# A nanobody against a polyhydroxyalkanoic acid system family protein

The target came from an uncultured Desulfobacter species: MADIDINKSHNLKISEARTRLEKMAGDLQARYGIKSAWTGNTATLSGTGLKKGRVELSDTAINVQITLGFLAKAMKGKVQEQVNMALDHALS

The starting nanobody, numbered sequentially along its chain, was: QVQLVESGGGLVQAGGSLRLSCAASGFTSDDLVRGWYRQAPGKEREFVAAIAWSSGTTYYADSVKGRFTISRDNAKNTVYLQMNSLKPEDTAVYYCAVILFLGAFGLIEKYYWGQGTQVTVSS

This is the structural model for those sequences.
């Protein structure tokens, strides 16, 4: 069971959405060391404080699921807020 | 200036109880966890219990659940560890800890440690 489960609708072409998400992921890696690995339209996320992370992109939506490390769960609210803001920015 | 001061350790018979205290000063962020770790001779320091400062959510190692209770007193900037039903296996130096969560996502952990208080549980 994920600590954070975010689903955002989008009306972009899936190729455009993928491009914007890859740019976002690159920025996060450069600034915070959060790595992403893409296979098709799915990505796995890793980094300090993350036990597990997954992004699923479809024609209509983006789903982000995150399981935090044990004590990092204390930061669940901050992580959720920051992920929502990053997705809103990338899809605008 | 960050300072952590533990107290309340001692010698107790198995089945007994102790209450540890940790006063803290010098922290300005609410993105932190206060807690307790312990280290027996020749073993690695291990997690015991923690409390998230902003939410009050508590965390426990499986080995102490149901026996230990962490709590806080905001007015005294102090956390407590109530240790009941003590076992010889609980014998260790107990360290108060503050864990700051840094970075935009709060996922970078920085630890501050007290000097430790000895707990000895005799059989």
């Amino acid at each position: 069971m994920a600590d954070i489960d975010i689903n955002k609708s989008h009306n972009l072409k899936i190729s455009e959405a993928r491009t914007r998400l890859e740019k976002m992921a690159g920025d996060l890696q450069a600034r915070y060391g959060i790595k992403s690995a893409w296979t098709g339209n799915t990505a796995t996320l890793s980094g300090t404080g993350l036990k597990k992370g997954r992004v699923e992109l479809s024609d209509t939506a983006i789903n982000v699921q995150i399981t935090l490390g044990f004590l990092a769960k204390a930061m669940k609210g901050k992580v959720q807020e920051q992920v929502n803001m990053a997705l809103d920015h990338a899809l605008s | 200036q960050v300072q952590l001061v533990e107290s309340g350790g001692g010698l107790v018979q198995a089945g007994g109880s102790l209450r540890l205290s940790c006063a803290a000063s010098g922290f300005t962020s609410d993105d932190l966890v206060r807690g307790w770790y312990r280290q027996a001779p020749g073993k690695e320091r291990e997690f015991v219990a923690a409390i998230a400062w902003s939410s009050g959510t508590t965390y426990y190692a499986d080995s102490v659940k149901g026996r230990f209770t962490i709590s806080r007193d905001n007015a005294k900037n102090t956390v407590y560890l109530q240790m009941n039903s003590l076992k010889p296996e609980d014998t260790a130096v107990y360290y108060c800890a503050v864990i700051l969560f840094l970075g935009a996502f709060g996922l970078i952990e920085k630890y501050y440690w007290g000097q430790g208080t000895q707990v000895t549980v005799s059989s």

Every structure and outcome here came from prediction rather than measurement.

## Trial 1: Ala104 to His

We began in the binder's CDR3, where Ala104 rested against the target's Tyr32. With His installed, the nanobody was predicted to be a far inferior binder. No reliable pose emerged, so no contacts explained why His failed in this sequence.

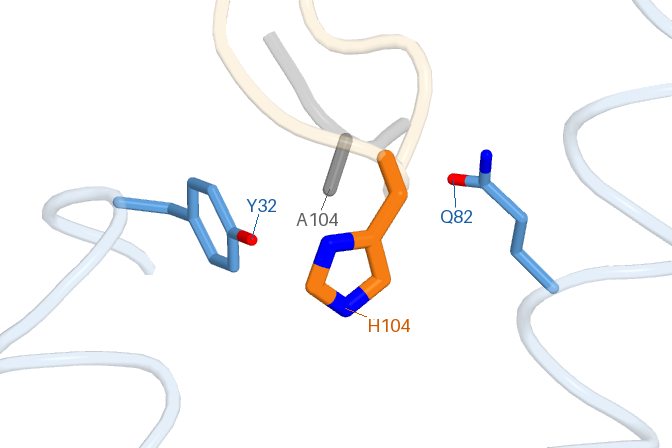
Ala104 to His beside target Tyr32 and Gln82, with the old side chain gray, the new one orange and target residues blue. In every panel, a dashed line is a polar contact in that particular model; a bond that most other predictions lack is treated as absent in the text.

## Trial 2: Asp31 to Asn

Asp31, in CDR1, touched the target's Met75 and formed a salt bridge with its Lys78. For Asn, the predicted effect on binding was strongly unfavorable. The binder could not be placed confidently. Asn is similar in size but uncharged, so the salt bridge probably mattered.

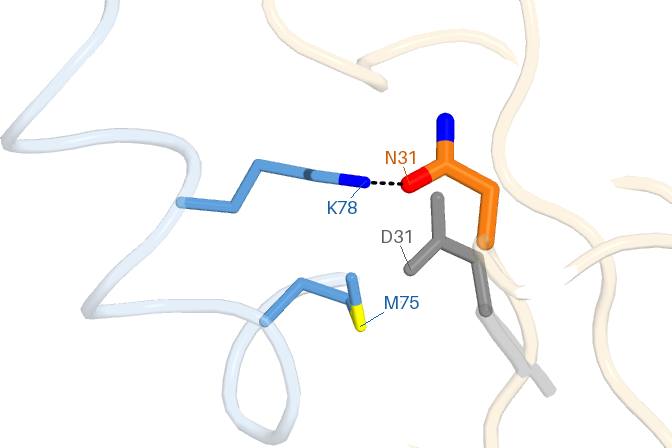
Asp31 to Asn beside target Met75 and Lys78.

## Trial 3: Asp31 to Glu, Val33 to Leu, Glu109 to Gln

While Asp31 paired with target Lys78, its CDR1 neighbor Val33 only grazed target Leu71 and Ala74, and Glu109 in CDR3 grazed target Ala72. Computationally, this variant bound better and became the running best.

Glu31 kept the bridge, Leu33 packed against both residues Val had grazed, and Gln109 stayed peripheral. The binder's Tyr59 and Phe101 also reached target Ala74, while its Ile99 left target Leu71. Fuller hydrophobic packing may have helped, though no swap was isolated.

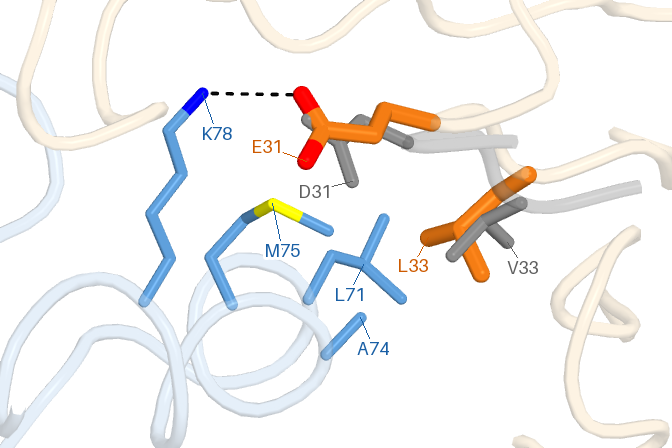
Asp31 to Glu and Val33 to Leu, with target Leu71, Ala74, Met75 and Lys78.

## Trial 4: Phe101 to Tyr, Gly103 to Asp, Phe105 to Asn

In CDR3, Phe101 lay on target Ala74 and Met75, Gly103 brushed target Lys78, and Phe105 sat among target Leu28, Tyr32, Ile34, Val79, Gln82 and Val83. After these swaps, the nanobody was expected to bind far less readily. It had no dependable pose, perhaps because polar groups suited this largely hydrophobic surface poorly.

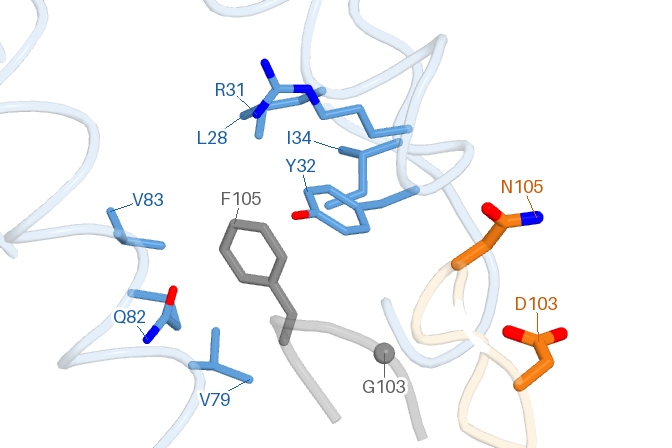
Phe105 to Asn and Gly103 to Asp, laid onto the earlier pose, near target Leu28, Tyr32 and Val79.

## Trial 5: Tyr111 to Arg

Tyr111, late in CDR3, just reached target Leu71. With Arg installed, the prediction was a roughly equivalent binder, and the swap was not kept. Arg made the same glancing contact, suggesting a tolerant edge position.

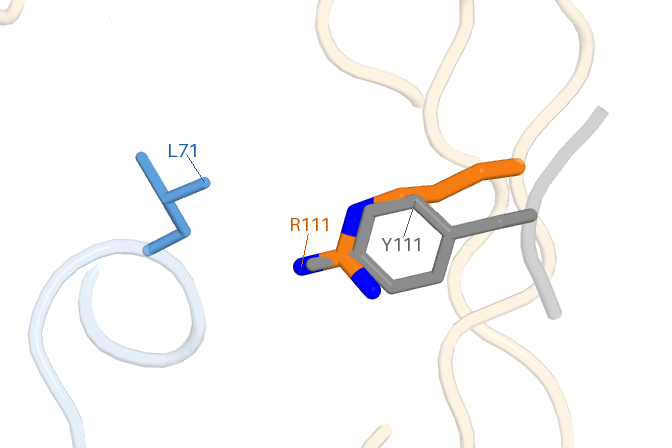
Tyr111 to Arg beside target Leu71.

## Trial 6: Ala104 to Ser, Phe105 to Gly

Both original residues touched target Tyr32, with Phe105 reaching across the surrounding hydrophobic patch. The computed verdict on binding was strongly unfavorable. No convincing pose remained. Losing the ring was the likelier cause, although Ser may have contributed.

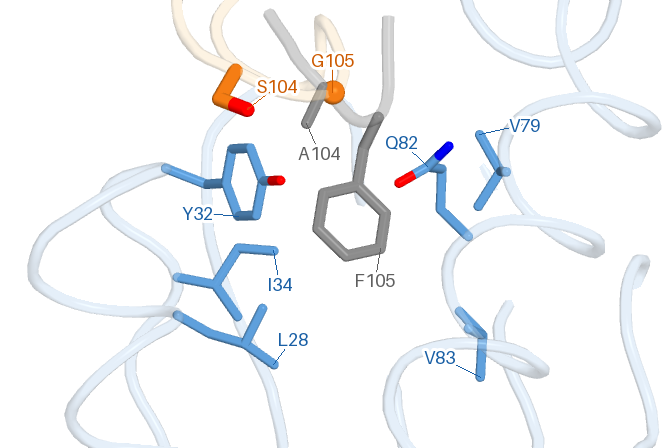
Phe105 to Gly and Ala104 to Ser near target Leu28, Tyr32 and Val79.

## Trial 7: Ala104 to His

Ala104 still rested on target Tyr32, now in a binder carrying Glu31, Leu33 and Gln109. Computationally, the His variant bound better and became the running best.

His kept that contact and added packing and a hydrogen bond with target Gln82, which apparently outweighed some packing lost by the binder's Tyr59 and Phe105. Recall that this very swap failed in the starting sequence. Perhaps the intervening changes steadied the pose enough for His to help.

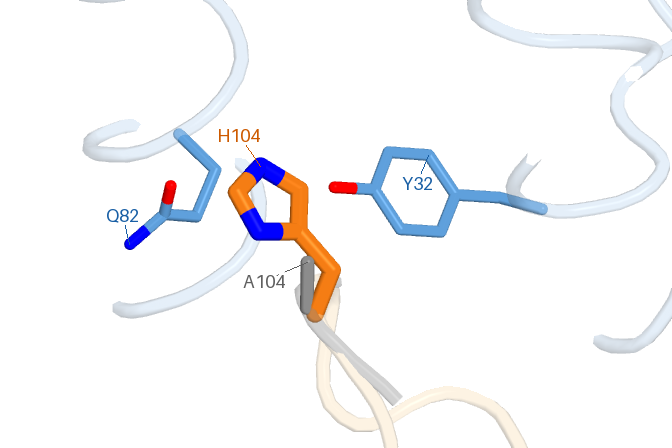
Ala104 to His beside target Tyr32 and Gln82.

## Trial 8: Glu31 to Asp, Leu33 to Val, His104 to Ala

These swaps restored starting residues where Glu31 met target Lys78, Leu33 met target Leu71 and Ala74, and His104 met target Tyr32 and Gln82. The nanobody was now predicted to bind far less readily.

The salt bridge survived, but the packing from position 33 and the hydrogen bond from 104 did not. Gln109, the only change remaining, seemed insufficient to sustain the gains.

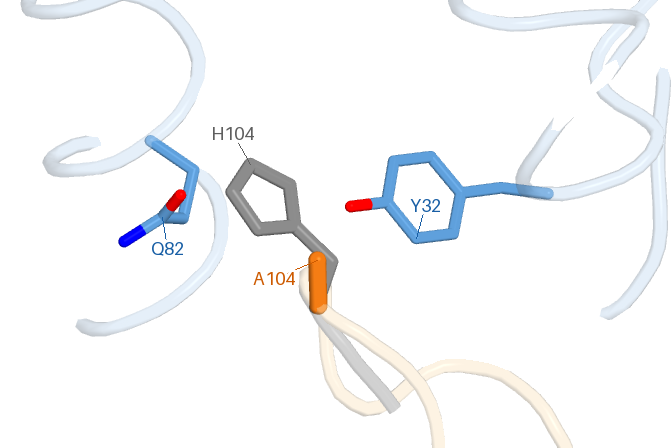
His104 to Ala beside target Tyr32 and Gln82.

## Trial 9: Leu33 to Trp, Gly103 to Ser

Leu33 nestled against target Leu71 and Ala74, and Gly103 had earlier skimmed target Lys78. With Trp and Ser installed, the modelled binder was far inferior. Its placement was uncertain. Trp may have crowded the target helix, or Ser may have restricted CDR3.

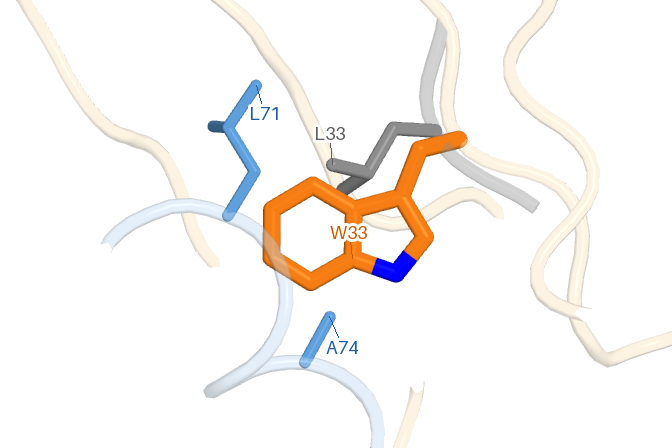
Leu33 to Trp, laid onto the earlier pose, beside target Leu71 and Ala74.

## Trial 10: Thr57 to Val

Thr57, in CDR2, had no consistent target contact. For Val, the predicted effect on binding was neutral, and Thr stayed. Val found no steady partner either, which probably explained the indifference.

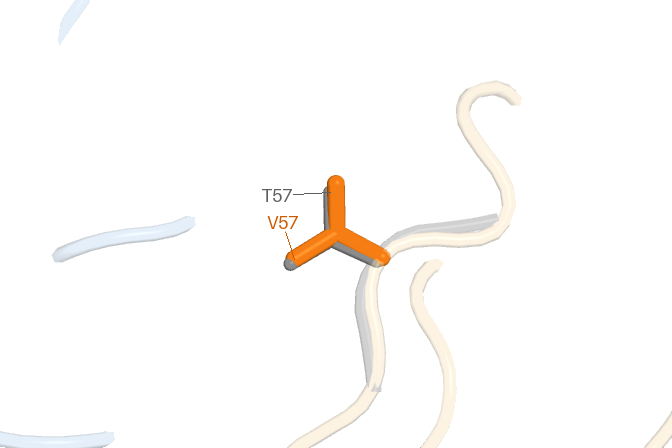
Thr57 to Val, with no target residue close enough to draw.

## Trial 11: Tyr59 to Glu, His104 to Leu

Tyr59, in CDR2, leaned on target Phe70 and Leu71, while His104 hydrogen-bonded to target Gln82. Computationally, the variant bound far worse than the running best. No trustworthy pose emerged. Either a charge beside hydrophobic residues or Leu's inability to make that bond could have been responsible.

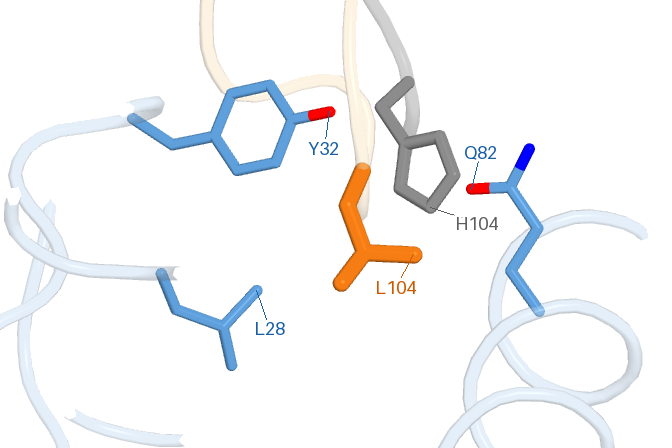
His104 to Leu near target Leu28, Tyr32 and Gln82.

## Trial 12: Leu33 to Glu, Tyr59 to Gln, Leu107 to Asn

Leu33 and Tyr59 shared target Leu71, while Leu107 in CDR3 covered target Leu50 and Val79. So changed, the nanobody was expected to bind far less readily. It lacked a reliable pose, plausibly because burying three strongly polar side chains would cost them their water without supplying new partners.

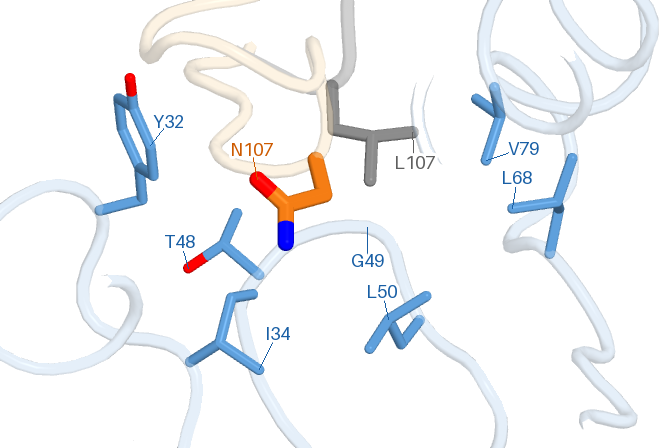
Leu107 to Asn near target Gly49, Leu50 and Val79.

## Trial 13: Glu31 to Asn, Leu33 to Ile, His104 to Pro

These positions engaged the target's Lys78, its Leu71 and Ala74, and its Tyr32 and Gln82, respectively. With all three swaps installed, the prediction was a far inferior binder.

Asn lost the salt bridge, Ile packed only on target Leu71, and Pro kept only target Tyr32. The lost charge echoed trial 2, but any of these losses could have mattered.

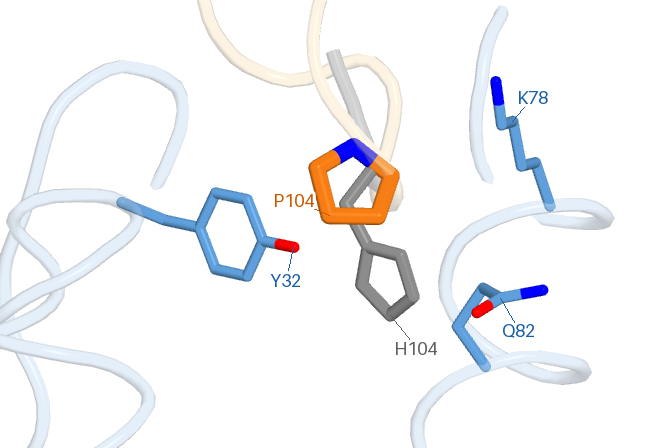
His104 to Pro near target Tyr32, Lys78 and Gln82.

## Trial 14: Tyr59 to Phe, Tyr111 to Arg

Tyr59 lay against target Phe70 and Leu71, and Tyr111 only brushed the latter. The predicted effect on binding was favorable, and both swaps joined the running best.

Phe59 added target Lys73 and Ala74, the binder's Phe105 regained target Ile34, and Arg111 made no lasting contact. Shedding the hydroxyl may have let ring 59 settle closer. Arg alone had been neutral, which pointed toward Phe59, although that trial preceded His104.

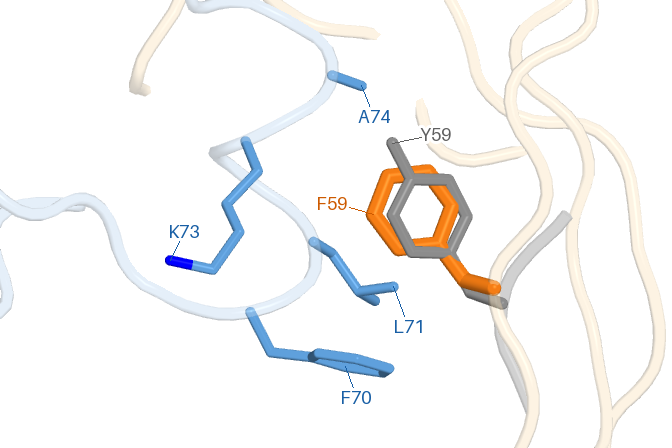
Tyr59 to Phe beside target Phe70, Leu71, Lys73 and Ala74.

## Trial 15: Phe105 to Tyr

Phe105 now touched target Leu28, Tyr32, Ile34, Val79 and Gln82. Carrying Tyr, the nanobody was predicted to bind less readily. Tyr kept all those contacts and even added target Val83, so the cost probably lay in putting a hydroxyl in mostly nonpolar surroundings.

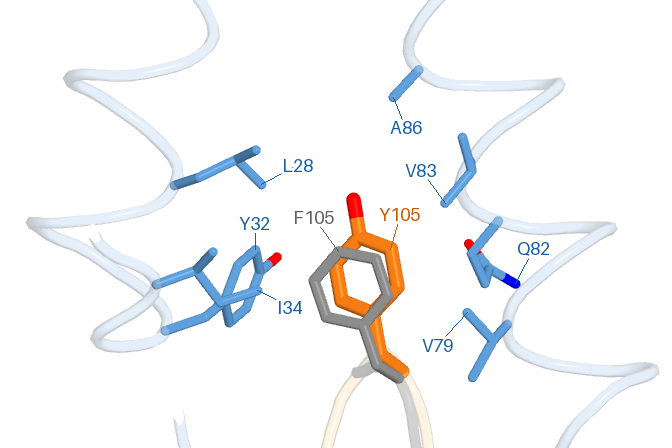
Phe105 to Tyr among target Leu28, Tyr32, Ile34, Val79, Gln82 and Val83.

## Trial 16: Phe105 to Val

The same ring, spanning from target Leu28 to Val79, next gave way to Val. Computationally, this variant bound far worse. Val reached only target Tyr32 and Gln82, and the binder's His104 lost its packing on the latter. Hydrophobicity without reach was apparently not enough.

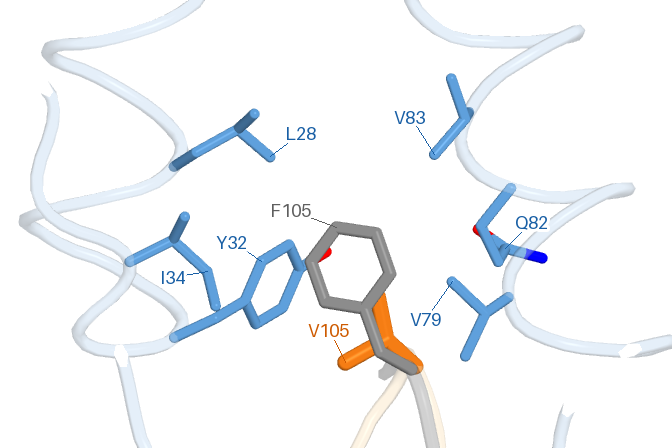
Phe105 to Val near target Leu28, Tyr32, Val79 and Gln82.

## Trial 17: Gly106 to Pro

Gly106, in CDR3, lightly touched target Met75 and Lys78. With Pro installed, the modelled binder was far inferior. Pro packed against target Met75 and Val79, but His104 lost its hold on target Gln82, and Phe105 lost target Leu28. A stiffer backbone probably displaced these binder neighbors.

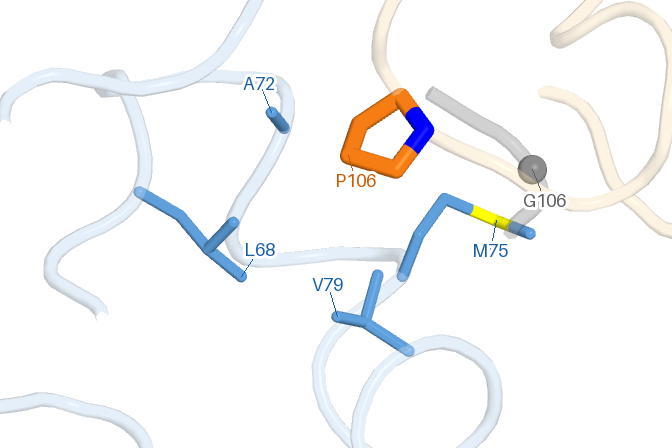
Gly106 to Pro, with the old binder laid onto the new pose, near target Met75 and Val79.

## Trial 18: Gly106 to Tyr

That same glycine beside target Met75 and Lys78 became Tyr. The computed effect on binding was strongly unfavorable. Tyr packed on both, while the binder's Phe101 traded target Ala74 for Ala72. Those contacts hardly explained the drop; the loop may have needed glycine's smallness or flexibility.

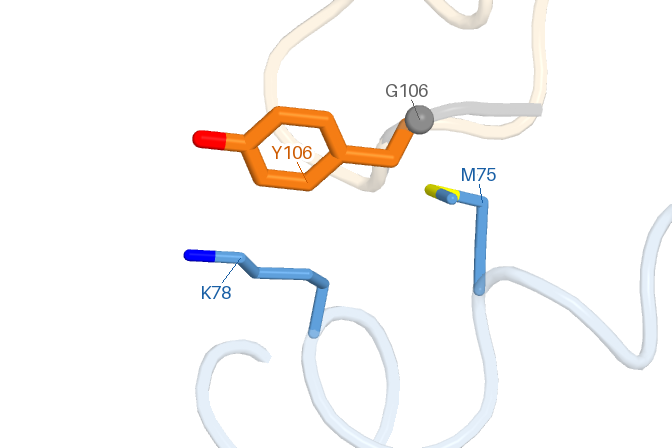
Gly106 to Tyr beside target Met75 and Lys78.

## The swaps carried forward

The best design overall came from trial 14 and was predicted to bind far better than the start, with a confidently modelled interface. It carried Glu31, Leu33, Phe59, His104, Gln109 and Arg111.

Its sequence was: QVQLVESGGGLVQAGGSLRLSCAASGFTSDELLRGWYRQAPGKEREFVAAIAWSSGTTFYADSVKGRFTISRDNAKNTVYLQMNSLKPEDTAVYYCAVILFLGHFGLIQKRYWGQGTQVTVSS

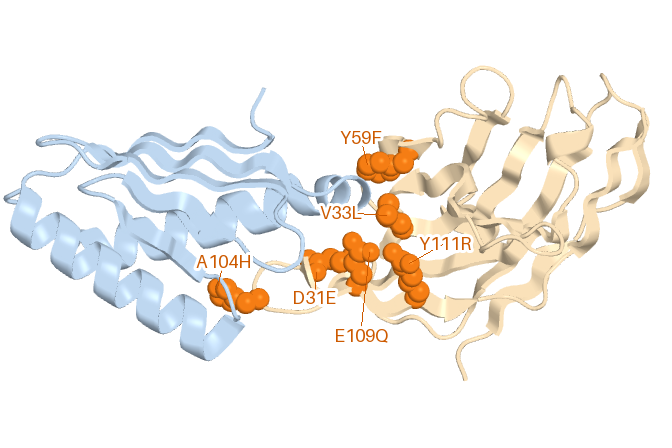
The final complex, with the target pale blue, the binder pale orange and side chains that differ from the start as orange spheres.

So what did this target want? The predictions favored hydrophobic cover on two patches. The binder's Leu33, Phe59, Phe101 and framework Phe47 gathered around the target helix from Phe70 to Met75. Its Phe105 and Leu107 covered the patch including target Leu28, Tyr32, Ile34, Leu50 and Val79, where Phe105 beat every replacement tried.

They also favored two polar partners: an acidic residue at 31 for target Lys78 and, once the earlier swaps were in place, His104 for target Gln82 and Tyr32, both of which it hydrogen-bonded in the final model. Binder positions 57 and 111 tolerated the swaps tried. The predictions argued against neutralizing position 31, shrinking Phe105, replacing Gly106, or putting polar groups into either hydrophobic patch.